# Designing a nanobody against an odorant binding protein

The target is an odorant binding protein from Ditrysia: MTEEELKAEFTKHVMKCLKTNPVEMAELTNLQKLIVPQRNDVKCLLACAYKSEGLMTQDGLYNLEHAYKVAELTKNGDEKRLENGKKMSDLCSEVNKQKVSDGEKGCERAGLMFKCGVENAPKFGFKL

The starting nanobody, numbered sequentially along its chain, is: QVQLVESGGGLVQAGGSLRLSCAASGSISSIDIWGWYRQAPGKQRELVAAIYKDGSTNYGDFVKGRFTISRGNAKNTVYLQMNSLSVEDTAVYYCAAYLFRGRDSDNLYWGQGTQVTVSS

Modelled complex:
């Protein structure tokens, strides 16, 4: 699975989640530009998309097991790439240790997950 | 570049109907989300209706079943059928189009708006 294919799959989840988590279209532009969201409605859209795709559990936590499956699917015969994907996943799983105020909704933690991905993906050789 | 042109606004008595149209032109491949927004004087812009590529729709709570968004047979048009209009619906109505593209591309386009005025 290529990075373009993975991004396209996530976009399908975002579109599905817009039905229950509508946001201003300008906020979708900000997400596409990798601007970390400040608005709670945008964070809740991300939580819905992460839960739908499986990177967030239904109780609002980063799903490391799923992240490892994604790393396997996107390694493309490159075991160094797999190793880097797992390292990034381990790093970003630390968002589970951060205190959030919305519990199982996961909106706050989804913002932290998005931020972690944006800040760290290039460091591990991943193109966003 | 995508250009959006709204039409169909005007003056209508309360209880009446209007149909707004929005036509897209320019270098478009596919619009992922069409939206109608409105802004009354002194108020923030608010969502009226959105239609997604799969045909599903969302409406602002104030619509209460009175408005219907639809796509034209050509992929470059969207309509807003507005029924049972009241004075509170008086606003400038804007068409919007969103395209899921790479972050280095323009993703959101707005029309210049069409005035809807509902008289009592």

All structures and binding outcomes here are computational predictions, and none has been measured.

1. Tyr52→Phe/Phe100→Tyr/Leu108→Phe sharply decreases predicted affinity. In the starting nanobody, the first parent sequence, CDR2's Tyr52 rests against target Leu18, while in CDR3, Phe100 meets target Thr11 and Met15, and Leu108 meets target Met25 and Ala26. The variant has no reliable bound pose, and the three effects cannot be separated.

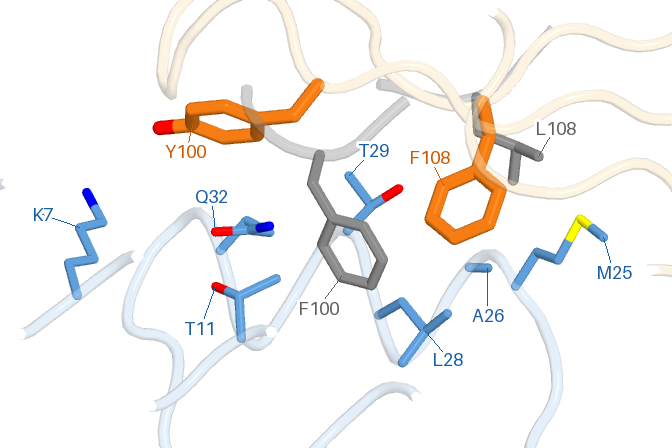
Phe100→Tyr and Leu108→Phe overlaid on the parent pose near target Thr11, Met25 and Ala26, with old side chains gray, new ones orange and target residues blue. Throughout, dashed lines are the polar contacts of just the one model drawn; the text goes by what most predictions agree on, which may be fewer bonds.

2. Tyr98→Arg in CDR3 causes a large decrease in predicted affinity. The tyrosine lies against target Met25, Leu28 and Thr29 and hydrogen-bonds to the Leu28 backbone. Arginine leaves the pose uncertain, probably because a flexible, charged chain suits this largely nonpolar patch poorly.

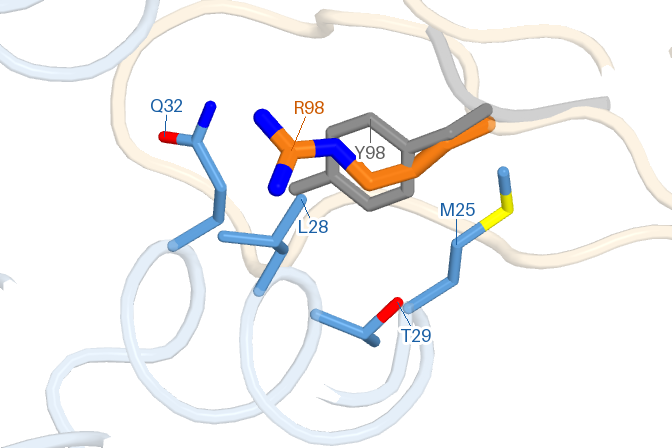
Tyr98→Arg overlaid on the parent pose beside target Met25, Leu28 and Thr29.

3. With Tyr98→His, predicted affinity falls steeply, and no convincing complex forms in the model. Histidine keeps an aromatic ring, but may be too small and polar to replace tyrosine against target Met25 and Leu28.

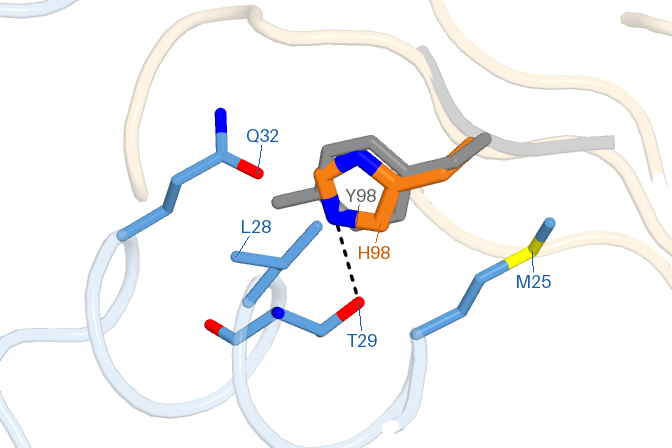
Tyr98→His beside target Met25, Leu28 and Thr29.

4. Lys53→Arg/Phe100→Gly greatly decreases predicted affinity and leaves the pose unresolved. CDR2's Lys53 has no steady target contact, so the likelier cause is removing the Phe100 ring from target Thr11 and Met15. Glycine may also loosen the loop.

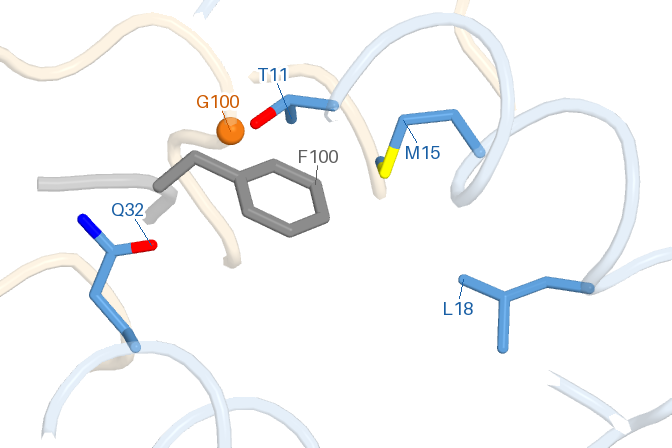
Phe100→Gly near target Thr11 and Met15.

5. After Tyr52→Phe/Asp54→Phe/Asn107→Asp, predicted affinity is far lower, with no dependable pose. CDR2's Asp54 forms a salt bridge with target Lys19 that phenylalanine cannot make. That loss may matter, but the binder also loses the Tyr52 hydroxyl and gains a charge at CDR3 position 107, which grazes target Thr29 and Gln32.

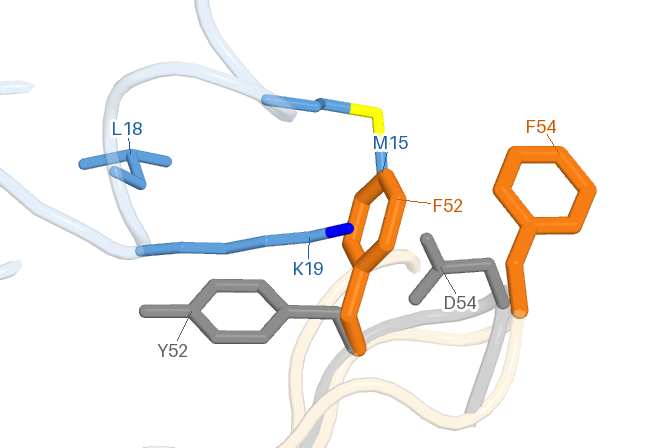
Tyr52→Phe and Asp54→Phe overlaid on the parent pose near target Met15, Leu18 and Lys19.

6. Gly35→Tyr/Arg103→Asn decreases predicted affinity drastically, and the nanobody cannot be placed with confidence. CDR1's Gly35 just reaches target Met25, so a tyrosine could crowd that spot. In CDR3, the shorter asparagine could lose Arg103's contacts with target Lys33 and Leu34.

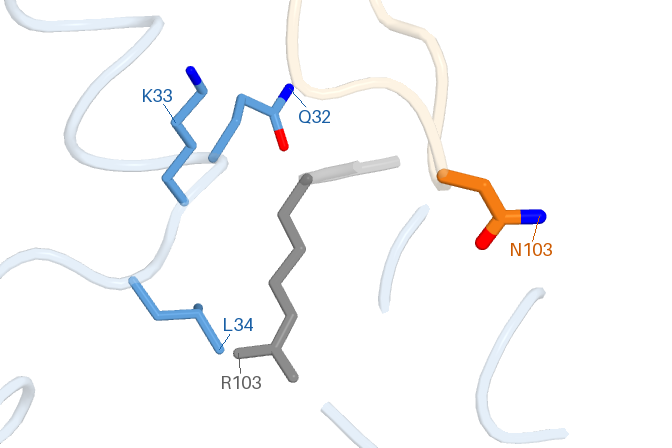
Arg103→Asn overlaid on the parent pose beside target Gln32, Lys33 and Leu34.

7. Leu108→Phe, now on its own, produces a large drop in predicted affinity and an unreliable pose. Leucine fits against target Met25 and Ala26, where a bigger, rigid ring may lack room despite being hydrophobic. This substitution could account for step 1, though that does not clear the other two.

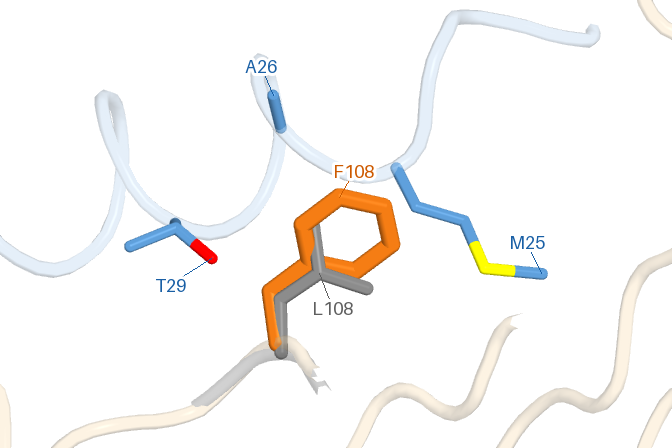
Leu108→Phe beside target Met25, Ala26 and Thr29.

8. For Ala96→Asn/Tyr98→Met/Arg103→Lys, all in CDR3, predicted affinity decreases sharply and no clear pose emerges. The variant loses the ring at 98, puts a polar amide where Ala96 brushes target Met25, and alters the side chain beside target Lys33. Any of these could contribute, and the starting nanobody remains the parent sequence.

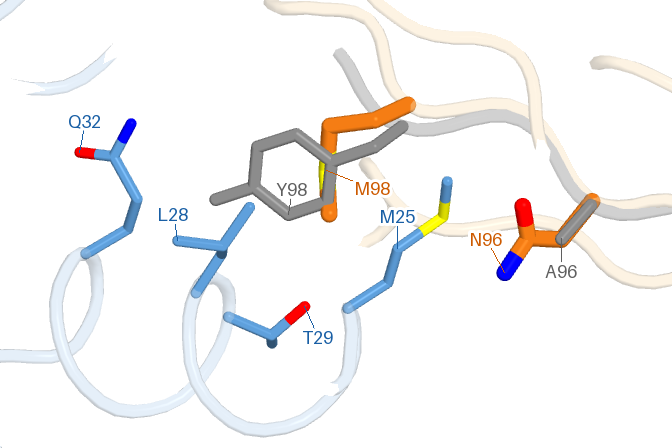
Tyr98→Met and Ala96→Asn overlaid on the parent pose near target Met25, Leu28 and Thr29.

9. Lys53→Ser/Tyr98→Phe/Leu99→Ser increases predicted affinity. Phe98 still covers target Met25, Leu28 and Thr29 without tyrosine's hydrogen bond, suggesting that the ring matters more than the hydroxyl. Ser53 and Ser99 lightly touch target Met15 and Gln32, respectively, where their predecessors had no steady contact. Elsewhere in the binder, Tyr52 gains packing against target Met15, the Phe100 backbone hydrogen-bonds to target Gln32, and Asn107 hydrogen-bonds to target Thr29, while Arg103 leaves target Leu34. The gain belongs to the three substitutions together, and all enter the parent sequence.

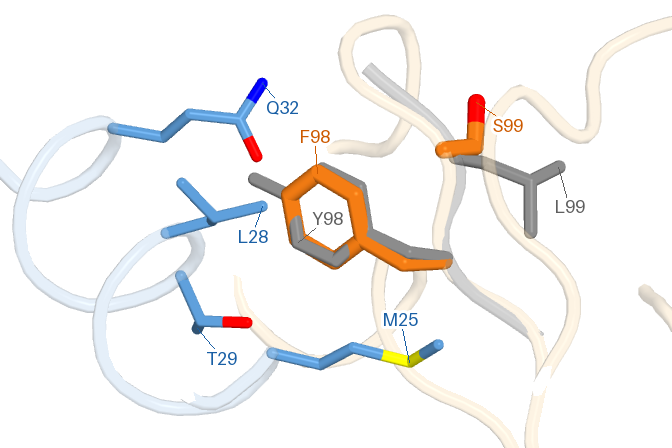
Tyr98→Phe and Leu99→Ser near target Met25, Leu28, Thr29 and Gln32.

10. With Gly35→Ile/Phe100→Met, predicted affinity drops far below that of the new parent sequence, and the pose becomes uncertain. Methionine may not reproduce Phe100's flat contact with target Thr11, Val14 and Met15, while isoleucine adds bulk near target Met25.

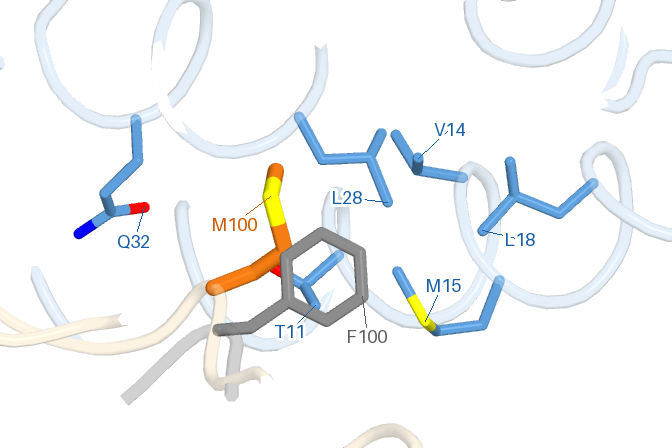
Phe100→Met near target Thr11, Val14 and Met15.

11. Phe100→Trp leaves predicted affinity about the same. Tryptophan keeps phenylalanine's packing and backbone hydrogen bond and also lies against target Leu28 and Gln32. However, binder Asp32 loses contact with target Met15, and binder Asn58 with target Pro22, perhaps offsetting the gain. The parent sequence keeps Phe100.

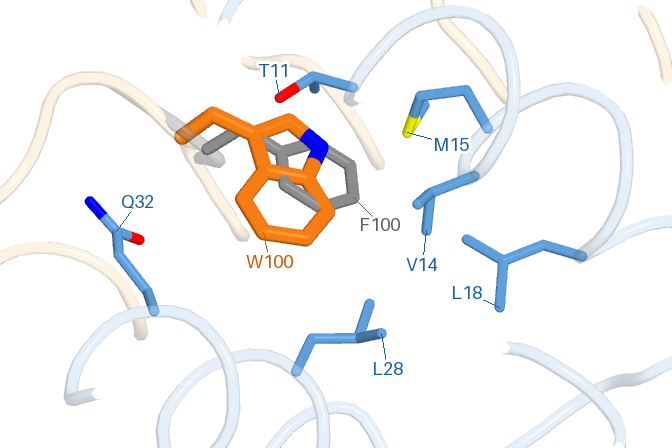
Phe100→Trp among target Thr11, Val14, Met15, Leu28 and Gln32.

12. Ser99→Phe/Phe100→Leu brings a steep decrease in predicted affinity, with no trustworthy pose. A bulky ring replaces the small serine beside target Gln32, and the ring against target Val14 and Met15 disappears. Every nonaromatic replacement at binder position 100 so far fares badly, although always alongside another substitution.

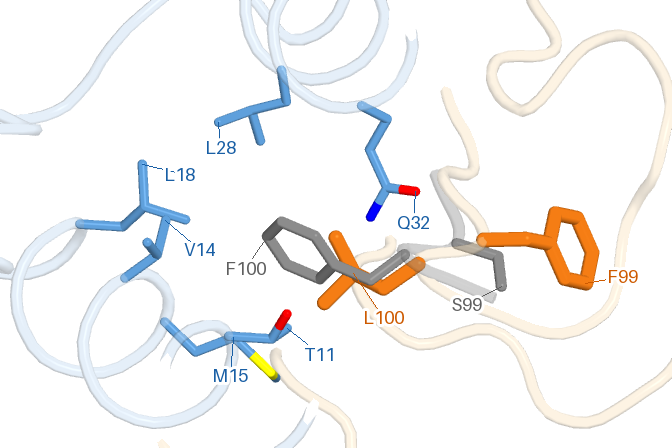
Ser99→Phe and Phe100→Leu near target Val14, Met15 and Gln32.

13. Tyr52→Trp greatly decreases predicted affinity. Tryptophan retains tyrosine's contacts with target Met15 and Leu18 and even reaches target Lys19, so the contacts do not explain the loss. Touching more of the target does not guarantee a better prediction.

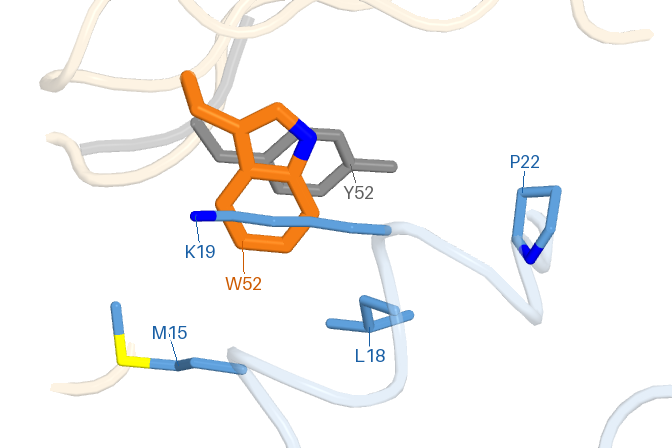
Tyr52→Trp beside target Met15, Leu18 and Lys19.

14. After Asn107→His, predicted affinity is essentially unchanged. Asparagine hydrogen-bonds to target Thr29 and Gln32 and rests against the former, whereas histidine simply leans on Gln32. Binder Asn58 also loses contact with target Pro22. The hydrogen bonds appear replaceable, but the substitution is not kept.

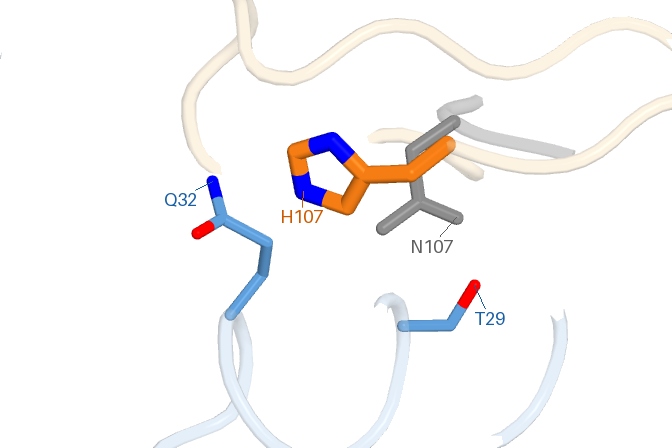
Asn107→His beside target Thr29 and Gln32.

15. With Asn107→Tyr, predicted affinity increases. Tyrosine gives up the same hydrogen bonds but spreads across target Thr29, Gln32 and Lys33, and binder Phe100 gains packing against target Gln32. Polar side chains have nonpolar stretches too, and tyrosine probably covers more of them than asparagine or histidine can. Tyr107 joins the parent sequence.

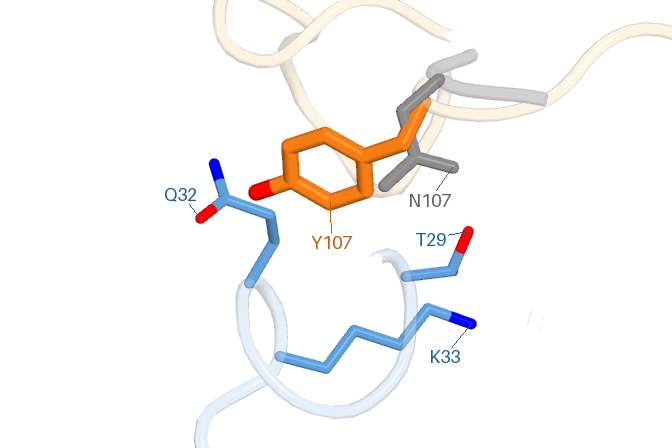
Asn107→Tyr beside target Thr29, Gln32 and Lys33.

16. Ile28→Val/Ser105→Gly increases predicted affinity, and both substitutions are carried forward. The contacts offer no explanation: before and after, CDR1 position 28 has no steady target partner and CDR3 position 105 only skims target Lys33. Glycine might ease a turn in the loop, but neither substitution is tested alone.

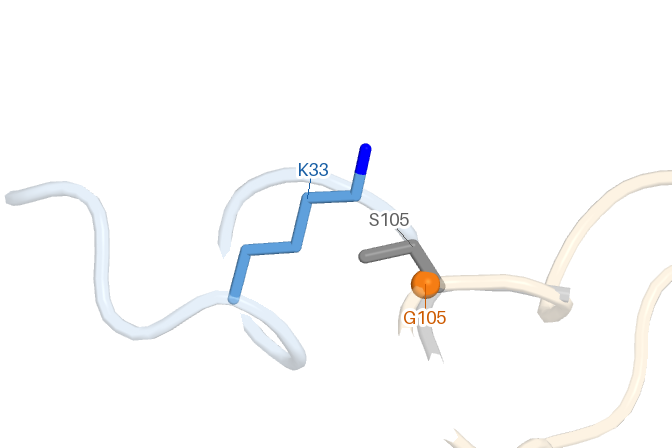
Ser105→Gly near target Lys33.

17. Ser53→Lys, restoring the original residue, makes little difference to predicted affinity. Serine's faint contact with target Met15 disappears, and lysine finds no steady partner. This hints that the gain in step 9 owes more to the CDR3 pair, although the surrounding sequence has since changed. Ser53 stays.

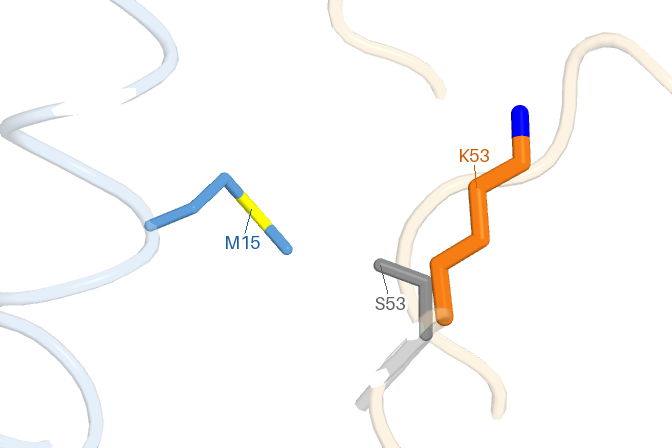
Ser53→Lys near target Met15.

The best design is the one from step 16, carrying Ile28→Val/Lys53→Ser/Tyr98→Phe/Leu99→Ser/Ser105→Gly/Asn107→Tyr. Its predicted affinity is far higher than the starting nanobody's, and its interface is modelled with confidence.

Its sequence is: QVQLVESGGGLVQAGGSLRLSCAASGSVSSIDIWGWYRQAPGKQRELVAAIYSDGSTNYGDFVKGRFTISRGNAKNTVYLQMNSLSVEDTAVYYCAAFSFRGRDGDYLYWGQGTQVTVSS

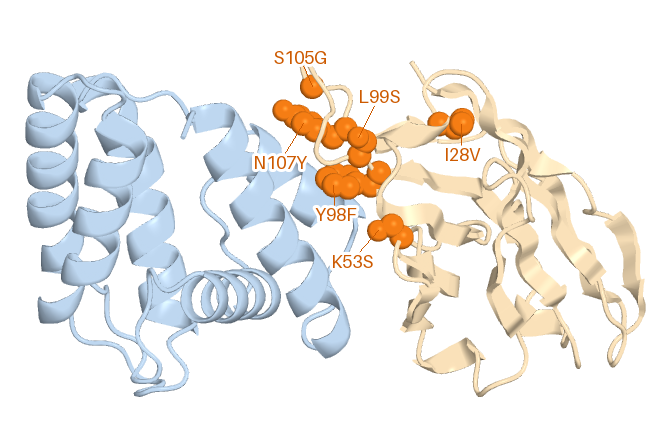
The final complex, with the target pale blue, the binder pale orange and side chains that differ from the start as orange spheres.

On this mostly helical site, the predictions favor a binder with well-fitted aromatic rings in CDR3. They prefer phenylalanine at 98 against target Met25, Leu28 and Thr29, phenylalanine or tryptophan at 100 against target Thr11, Val14 and Met15, and tyrosine at 107 across target Thr29, Gln32 and Lys33.

Around these rings, the best design keeps Ile33, framework Tyr37 and Leu108 against target Met25, with Tyr37 also hydrogen-bonding to target Glu24. Its CDR2 holds Tyr52 against target Met15 and Leu18 and pairs acidic Asp54 with target Lys19.

The predictions most clearly disfavor arginine or histidine at binder position 98, phenylalanine at 108 and tryptophan at 52. Bulk at 35 or 99, a nonaromatic residue at 100 and loss of Asp54 also look risky, though that evidence comes only from combined substitutions.